The starting design was a nanobody that met its target, translation initiation factor 1A from the TACK group of archaea, mainly through CDR2 and CDR3. All structures and outcomes described here are computed predictions, not laboratory measurements.

Target sequence: MSKNEEGSSRELVLPGEGQLVGVVAQLLGFNRVKVKCADGKTRICRIPGKMIKKIWLREGDLVLVAPWDFQSDQKGDIIWRYDRNEIKILKSKGLLGVLA

Starting nanobody: EVQLVESGGGVVQPGGSLRLSCAASGSISNVGVMAWYRQAPGKQRELVALIFDDGPINSADSVKGRFTISRVNAKDTVYLQMNSLRPEDTALYYCYMFESRGRDEYDYWGQGTLVTVSS

Co-folded model of the target and the binder:
Amino acid sequence: MSKNEEGSSRELVLPGEGQLVGVVAQLLGFNRVKVKCADGKTRICRIPGKMIKKIWLREGDLVLVAPWDFQSDQKGDIIWRYDRNEIKILKSKGLLGVLA
Amino acid sequence: EVQLVESGGGVVQPGGSLRLSCAASGSISNVGVMAWYRQAPGKQRELVALIFDDGPINSADSVKGRFTISRVNAKDTVYLQMNSLRPEDTALYYCYMFESRGRDEYDYWGQGTLVTVSS
């Protein structure tokens, strides 16, 4: 269950169809990141150009992964980084999978 | 059982060149990352250069412009062309490859090939 603060516009981004939560395992440079995902698979994920200036990733961060259509078990895009409160909500919704 | 086999190390004068090669000794199906690391005596292992299966490269600042990584996906082989070598480049150079299959992930490491740049 997500909560918005009054005067705040940060909506909780939940996984859509085919999307899943992952944890950052390693930063690889060139905006590429090794991510251990909720389905137990490890993907090499890209930080899309629109996101490069907006997010700073560290090992251990939880992220939203959109697997690519091609090589979907091995590759994906990082489309969101979760904060502490959002992680609590994801956990309560059972969305962490093998990461919990 | 897959093993990485490195070659091309040796002794070279400052300013010289070497080309390192590394190939997998078995069949691996989807190597997302290939890389070279190095470890000088008394120091931690450090990334030298890394290449993704679709071509992008990340190199350490200390080797940019001097070292070039490349890979041949069909042969599971990675190369490191080392030019303008310096005594500070003296180290054991390790080949690294990463593969994921389903829920399994594999980090493969070579045994290392010694590069010595004589002063």
């Amino acid at each position: 269950m997500s909560k918005n603060e009054e005067g705040s516009s940060r909506e909780l981004v939940l996984p859509g169809e085919g999307q899943l939560v992952g944890v950052v395992a390693q930063l690889l440079g060139f905006n590429r990141v090794k991510v251990k995902c909720a389905d137990g698979k490890t993907r090499i994920c890209r930080i899309p150009g629109k996101m490069i200036k907006k997010i700073w990733l560290r090992e251990g961060d939880l992220v939203l992964v959109a697997p690519w259509d091609f090589q979907s078990d091995q590759k994906g895009d990082i489309i969101w980084r979760y904060d502490r409160n959002e992680i609590k909500i994801l956990k309560s919704k059972g969305l962490l999978g093998v990461l919990a | 059982e897959v093993q990485l086999v490195e070659s091309g190390g040796g002794v070279v004068q400052p300013g010289g060149s070497l080309r390192l090669s590394c190939a997998a000794s078995g069949s691996i199906s989807n190597v997302g990352v290939m890389a070279w690391y190095r470890q000088a005596p008394g120091k931690q292992r450090e990334l030298v250069a890394l290449i993704f299966d679709d071509g992008p490269i990340n190199s350490a600042d200390s080797v940019k412009g001097r070292f070039t990584i490349s890979r041949v996906n069909a042969k599971d082989t990675v190369y490191l062309q080392m030019n303008s070598l310096r005594p500070e480049d003296t180290a054991l150079y390790y080949c690294y490859m990463f593969e994921s299959r389903g829920r399994d992930e594999y980090d493969y490491w070579g045994q290392g090939t010694l590069v010595t740049v004589s002063s």

Residues are numbered sequentially along each chain, not by an antibody scheme. The binder's Val33, Leu50, Phe52 and Phe98 covered a strand surface that included the target's Leu28 and Ile44. Around this patch, the binder's Asp53, Asp54 and Asp107 formed salt bridges with the target's Lys75, Arg32 and Lys34, respectively. This design was the first parent sequence, the standard against which a mutant was judged.

With F52P, in CDR2, predicted affinity rose. Phenylalanine had lain across the target's Leu28, Arg32 and Ile44, whereas proline touched only Arg32, and the binder's Asn58 lost a backbone hydrogen bond to Leu28. However, the binder's Leu47 and Leu50 now reached the target's Phe30, and Asp54 reached its Trp68, suggesting that the compact ring let the loop settle differently. This mutant became the parent sequence.

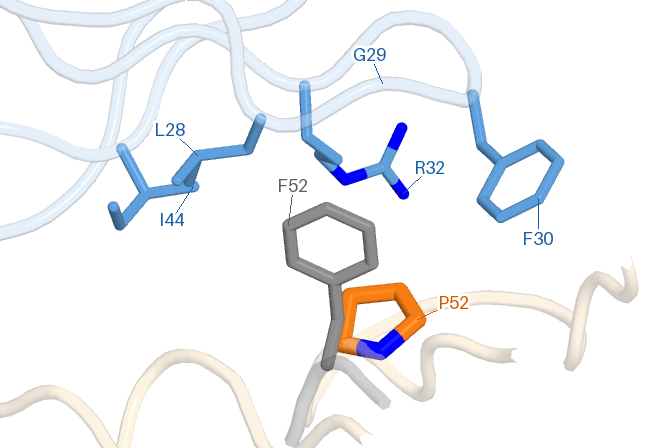
F52P beside the target's Leu28, Phe30, Arg32 and Ile44, with the old side chain in gray, the new one in orange and target residues in blue. These views use one predicted model apiece and draw its polar contacts as dashes; a bond that most other predictions lack is treated as absent in the text.

Y96D, in CDR3, was computed to be strongly unfavorable. Tyrosine had hydrogen-bonded to the target's Lys34, and the mutant could not be placed reliably. Aspartate complements lysine in charge, but may be too short to substitute here.

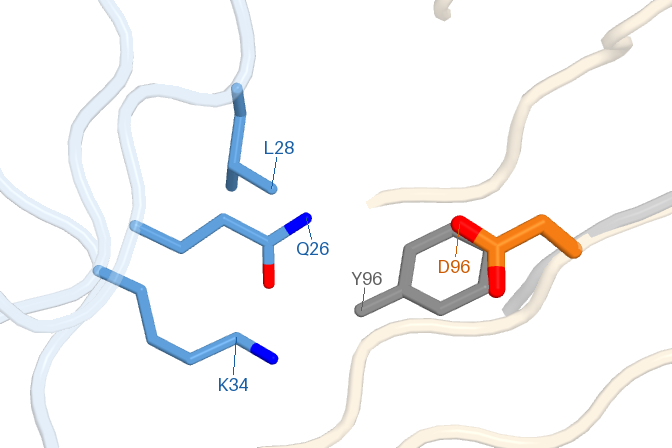
Y96D laid onto the parent's pose, near the target's Gln26, Leu28 and Lys34.

The CDR3 swap E105T was expected to enhance affinity. Threonine stayed against the target's Thr42 without glutamate's hydrogen bond, and the binder's Phe98 lost touch with that residue too. The contacts do not explain the gain, though a short, neutral side chain may be cheaper to bury. The swap was carried forward.

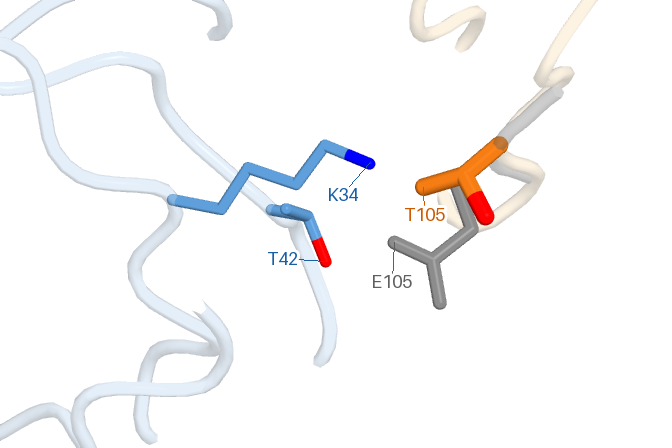
E105T next to the target's Lys34 and Thr42.

N58T/T105V ranked far lower than the parent sequence. Asn58 in CDR2 had rested on the target's Phe30, and Thr105 on its Thr42. No dependable binding geometry emerged, so the loss could not be assigned to either swap.

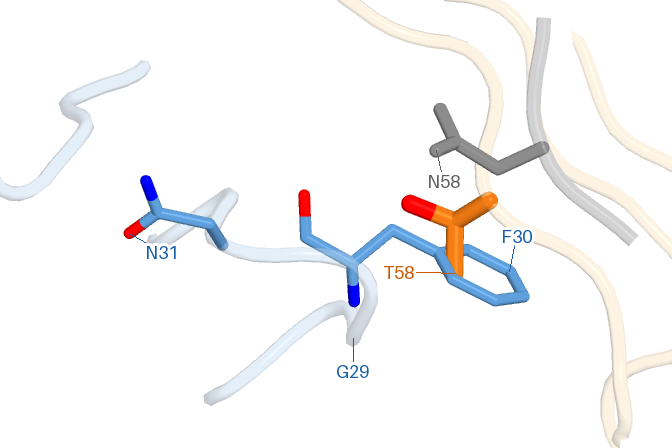
N58T overlaid on the parent's pose, by the target's Gly29, Phe30 and Asn31.

R103K left predicted affinity essentially unchanged. Lysine kept this CDR3 position against the target's Gly40 but lacked arginine's hydrogen bond to the Asp39 backbone, so that bond seemed dispensable. The parent sequence kept arginine.

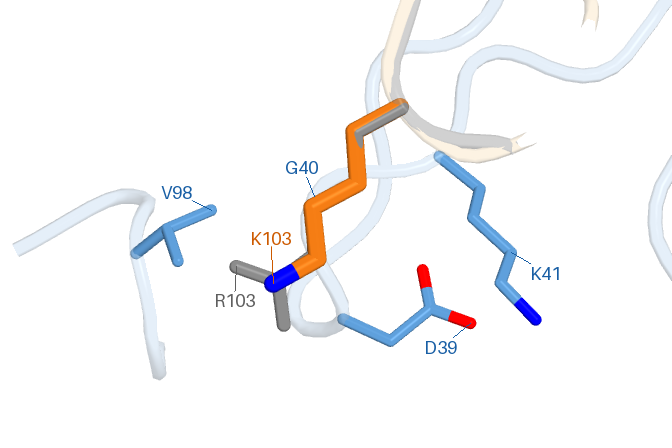
R103K near the target's Asp39, Gly40 and Lys41.

D53Q, in CDR2, was predicted to diminish binding sharply. Aspartate's salt bridge with the target's Lys75 gave way to a glutamine that only grazed Gln71 and Lys75. In this parent, a charge pair was apparently surrendered for little in return.

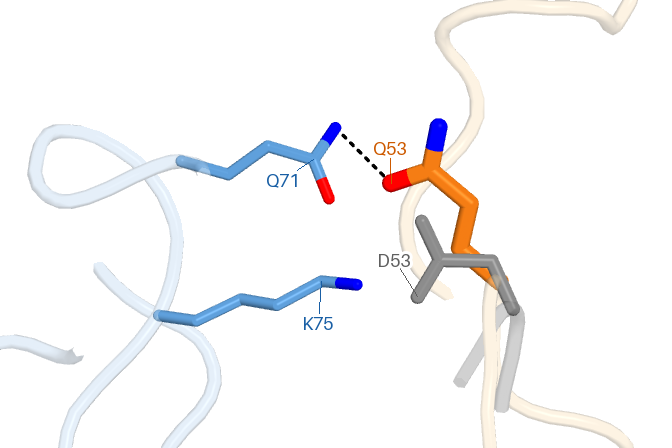
D53Q with the target's Gln71 and Lys75.

For P56G/D107E, predicted affinity fell steeply. Position 56 in CDR2 only brushed the target's Arg32 before and after, and Glu107 in CDR3 preserved the salt bridge to its Lys34. The binder's Pro52 did lose contact with Arg32. A looser loop or a longer acid could be responsible, but the swaps were not separated.

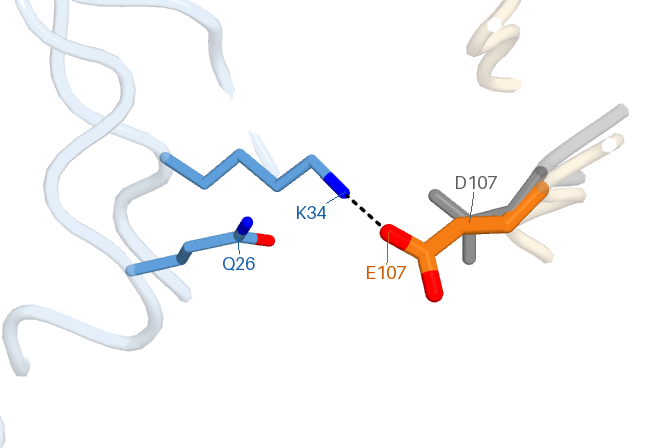
D107E beside the target's Gln26 and Lys34.

L50V, in CDR2, was expected to reduce affinity greatly. Leucine had spanned the target's Leu28 and Phe30, while the shorter valine reached only Phe30. The binder's Gly102 gained a backbone hydrogen bond to the target's Thr42, but Tyr96 lost its bond to Lys34 and Arg103 left Gly40. Underfilling this hydrophobic spot seemed to shift the wider interface.

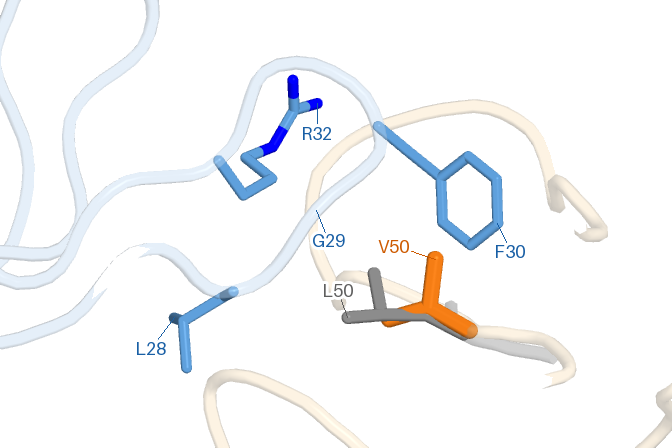
L50V against the target's Leu28, Gly29, Phe30 and Arg32.

The pair D53L/R103F was computed to be highly unfavorable. Hydrophobic side chains replaced the binder's partners for Lys75 and the Asp39 backbone of the target, and the modelled complex became uncertain. Neither can make the original polar interaction, though their separate costs are unknown.

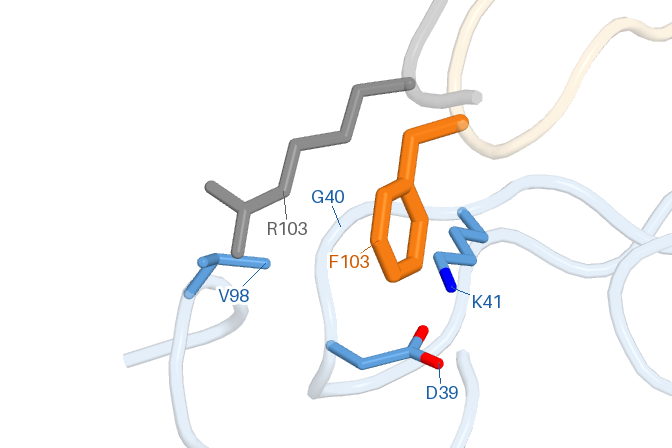
R103F superimposed on the parent's pose, near the target's Asp39, Gly40 and Lys41.

V33M/D107Q ranked much lower, with no trustworthy placement on the target. Val33 in CDR1 had sat against the target's Ile44, and Asp107 had paired with its Lys34. Methionine might crowd the first site, and glutamine removes the charge at the second; either could have mattered.

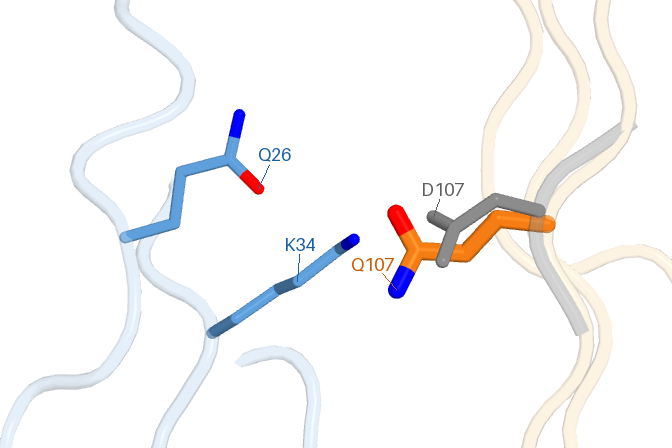
D107Q laid onto the parent's pose, with the target's Gln26 and Lys34.

With D54R/N58Q, both in CDR2, predicted affinity dropped heavily. Asp54 had touched the target's Trp68 and formed a salt bridge with its Lys75, while Asn58 lay against its Phe30. The mutant had no convincing docked position. Arginine facing a basic patch is a plausible cause, though it was not tested alone.

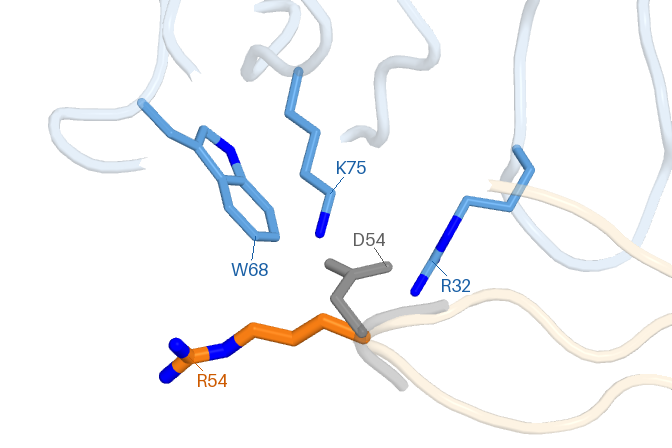
D54R overlaid on the parent's pose, among the target's Arg32, Trp68 and Lys75.

G32L/D53Q was predicted to boost binding substantially. The binder's Gly32 in CDR1 had made no steady contact, but leucine nestled against the target's Ile44 and Gln74. Gln53 traded the salt bridge for hydrogen bonds to the target's Gln71 and Lys75, and the binder's Phe98 regained Thr42, while Asp54 lay less closely against Lys75. Because D53Q alone had ranked far lower, leucine appeared to make the difference, perhaps by seating the loops so that glutamine could engage. Both swaps entered the parent sequence.

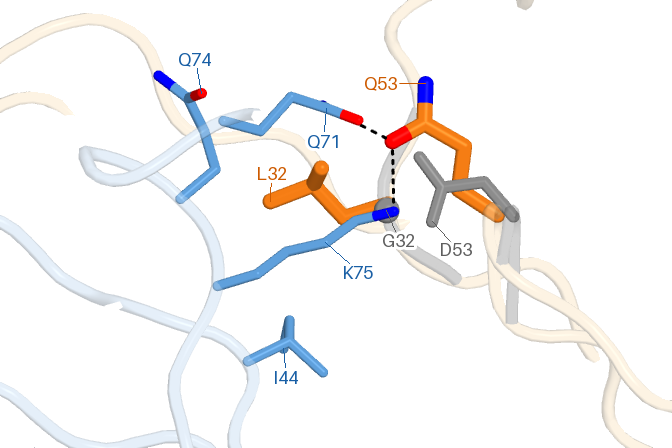
G32L/D53Q with the target's Ile44, Gln71, Gln74 and Lys75.

L32S was computed to be markedly unfavorable. Serine still touched the target's Ile44 but no longer reached Gln74, and renewed packing between the binder's Asp54 and the target's Lys75 did not compensate. This supported the idea that leucine's nonpolar bulk mattered.

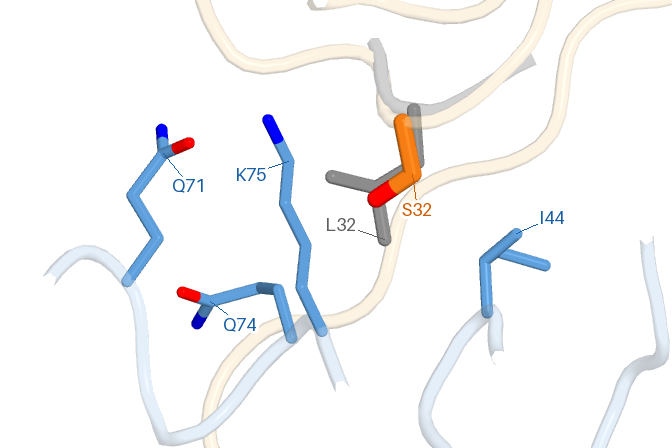
L32S near the target's Ile44 and Gln74.

D54T/N58I was expected to reduce affinity severely, and its orientation was unresolved. In this parent sequence, Asp54 bridged to the target's Arg32 and Lys75 and touched its Trp68, while Asn58 still met its Phe30. Threonine cannot supply that charge, although isoleucine may also have contributed.

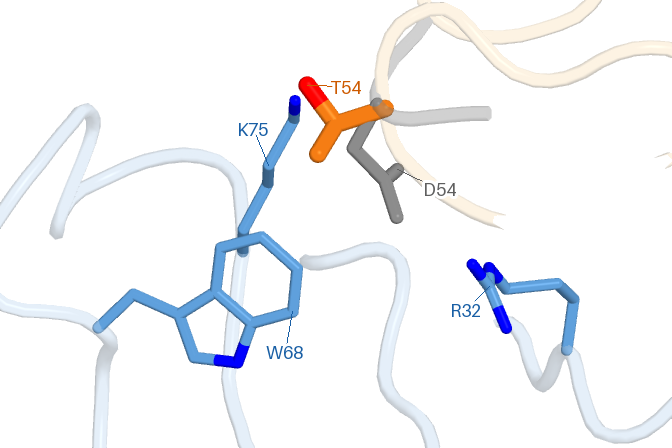
D54T superimposed on the parent's pose, by the target's Arg32, Trp68 and Lys75.

D54G on its own ranked far lower. Glycine removed the side chain that had paired with the target's Arg32 and Lys75, and no reliable complex was predicted. Every replacement tried here lacked the negative charge, which suggests that the acid anchored CDR2.

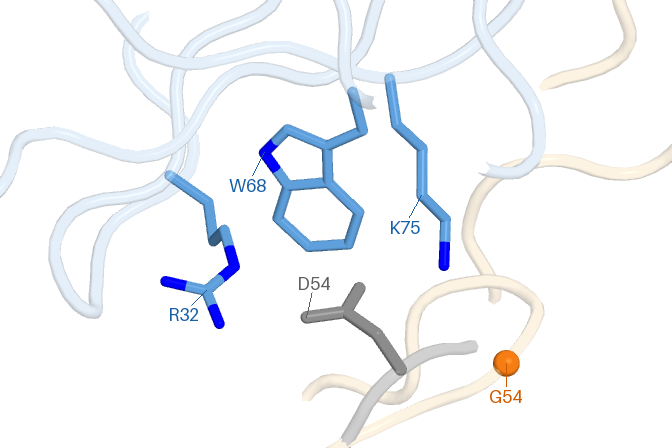
D54G with the target's Arg32, Trp68 and Lys75.

Predicted affinity fell sharply with L32F. Leucine had fitted against the target's Ile44 and Gln74, but with phenylalanine the binder's placement was doubtful. Taken with serine, this pointed to a site that needs filling yet may not accommodate a rigid aromatic ring.

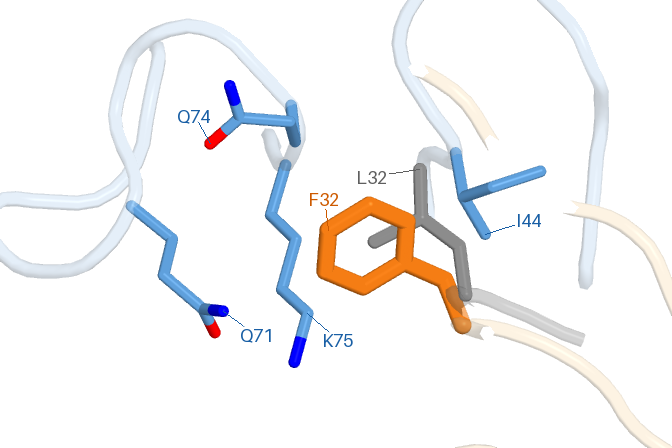
L32F beside the target's Ile44, Gln71, Gln74 and Lys75.

L50R was predicted to diminish binding drastically and yielded no credible arrangement. It put a long, charged side chain where leucine had contacted the target's Leu28 and Phe30. Like valine, arginine probably failed to match this hydrophobic surface, and the target's nearby Arg32 may also have repelled it.

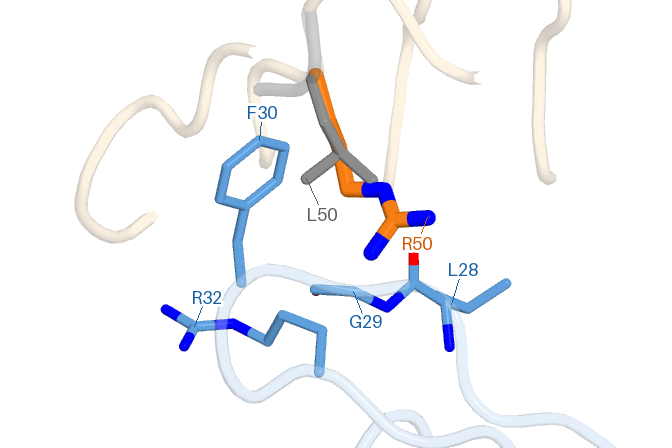
L50R laid onto the parent's pose, near the target's Leu28, Phe30 and Arg32.

G102D, in CDR3, ranked lower. Both glycine and aspartate merely skimmed the target's Lys41, so the added charge found no salt bridge, and the binder's Phe98 lost contact with the target's Thr42. The loop may have depended on glycine's flexibility.

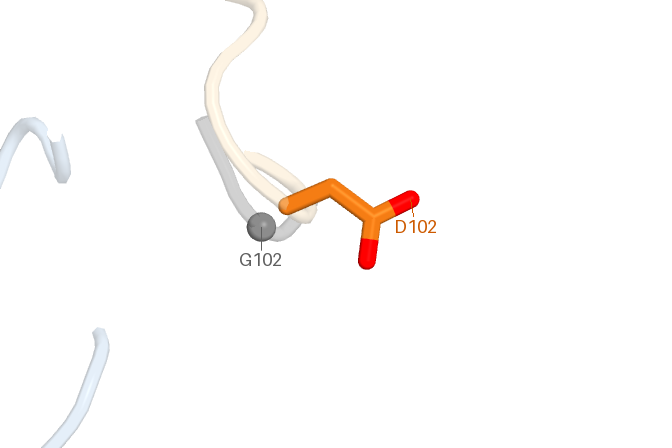
G102D, with no target residue close enough to be drawn.

The best design overall carried G32L/F52P/D53Q/E105T. It ranked far higher than the start, and its interface was predicted with confidence.

Final nanobody: EVQLVESGGGVVQPGGSLRLSCAASGSISNVLVMAWYRQAPGKQRELVALIPQDGPINSADSVKGRFTISRVNAKDTVYLQMNSLRPEDTALYYCYMFESRGRDTYDYWGQGTLVTVSS

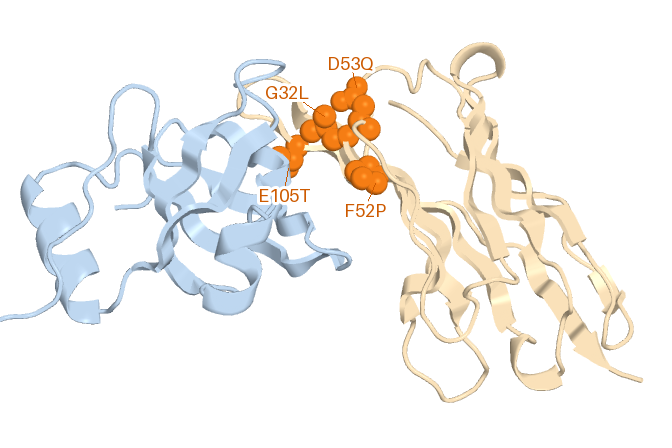
The whole final complex, with the target in pale blue, the binder in pale orange and side chains that differ from the start as orange spheres.

For this target, the predictions favor a closely fitted hydrophobic center. Leucine suited binder position 32, against the target's Ile44 and Gln74, and position 50, against its Leu28 and Phe30. The binder's Val33 and Phe98 completed the cover over Ile44, though neither was changed alone. Compact residues were preferred at binder positions 52 and 105, namely proline and threonine.

Around that center, the predictions favor partners for the target's basic residues: an aspartate at binder position 54 for Arg32 and Lys75, and tyrosine at 96 for Lys34. The binder's Asp107 also paired with Lys34, but was only changed alongside other swaps. Glutamine at 53 was favored only in company with Leu32, while position 103 accepted arginine or lysine. The changes to avoid are shrinking or oversizing the key leucines, placing charge on the hydrophobic patch, removing the acid at 54, and putting aspartate at 96 or 102.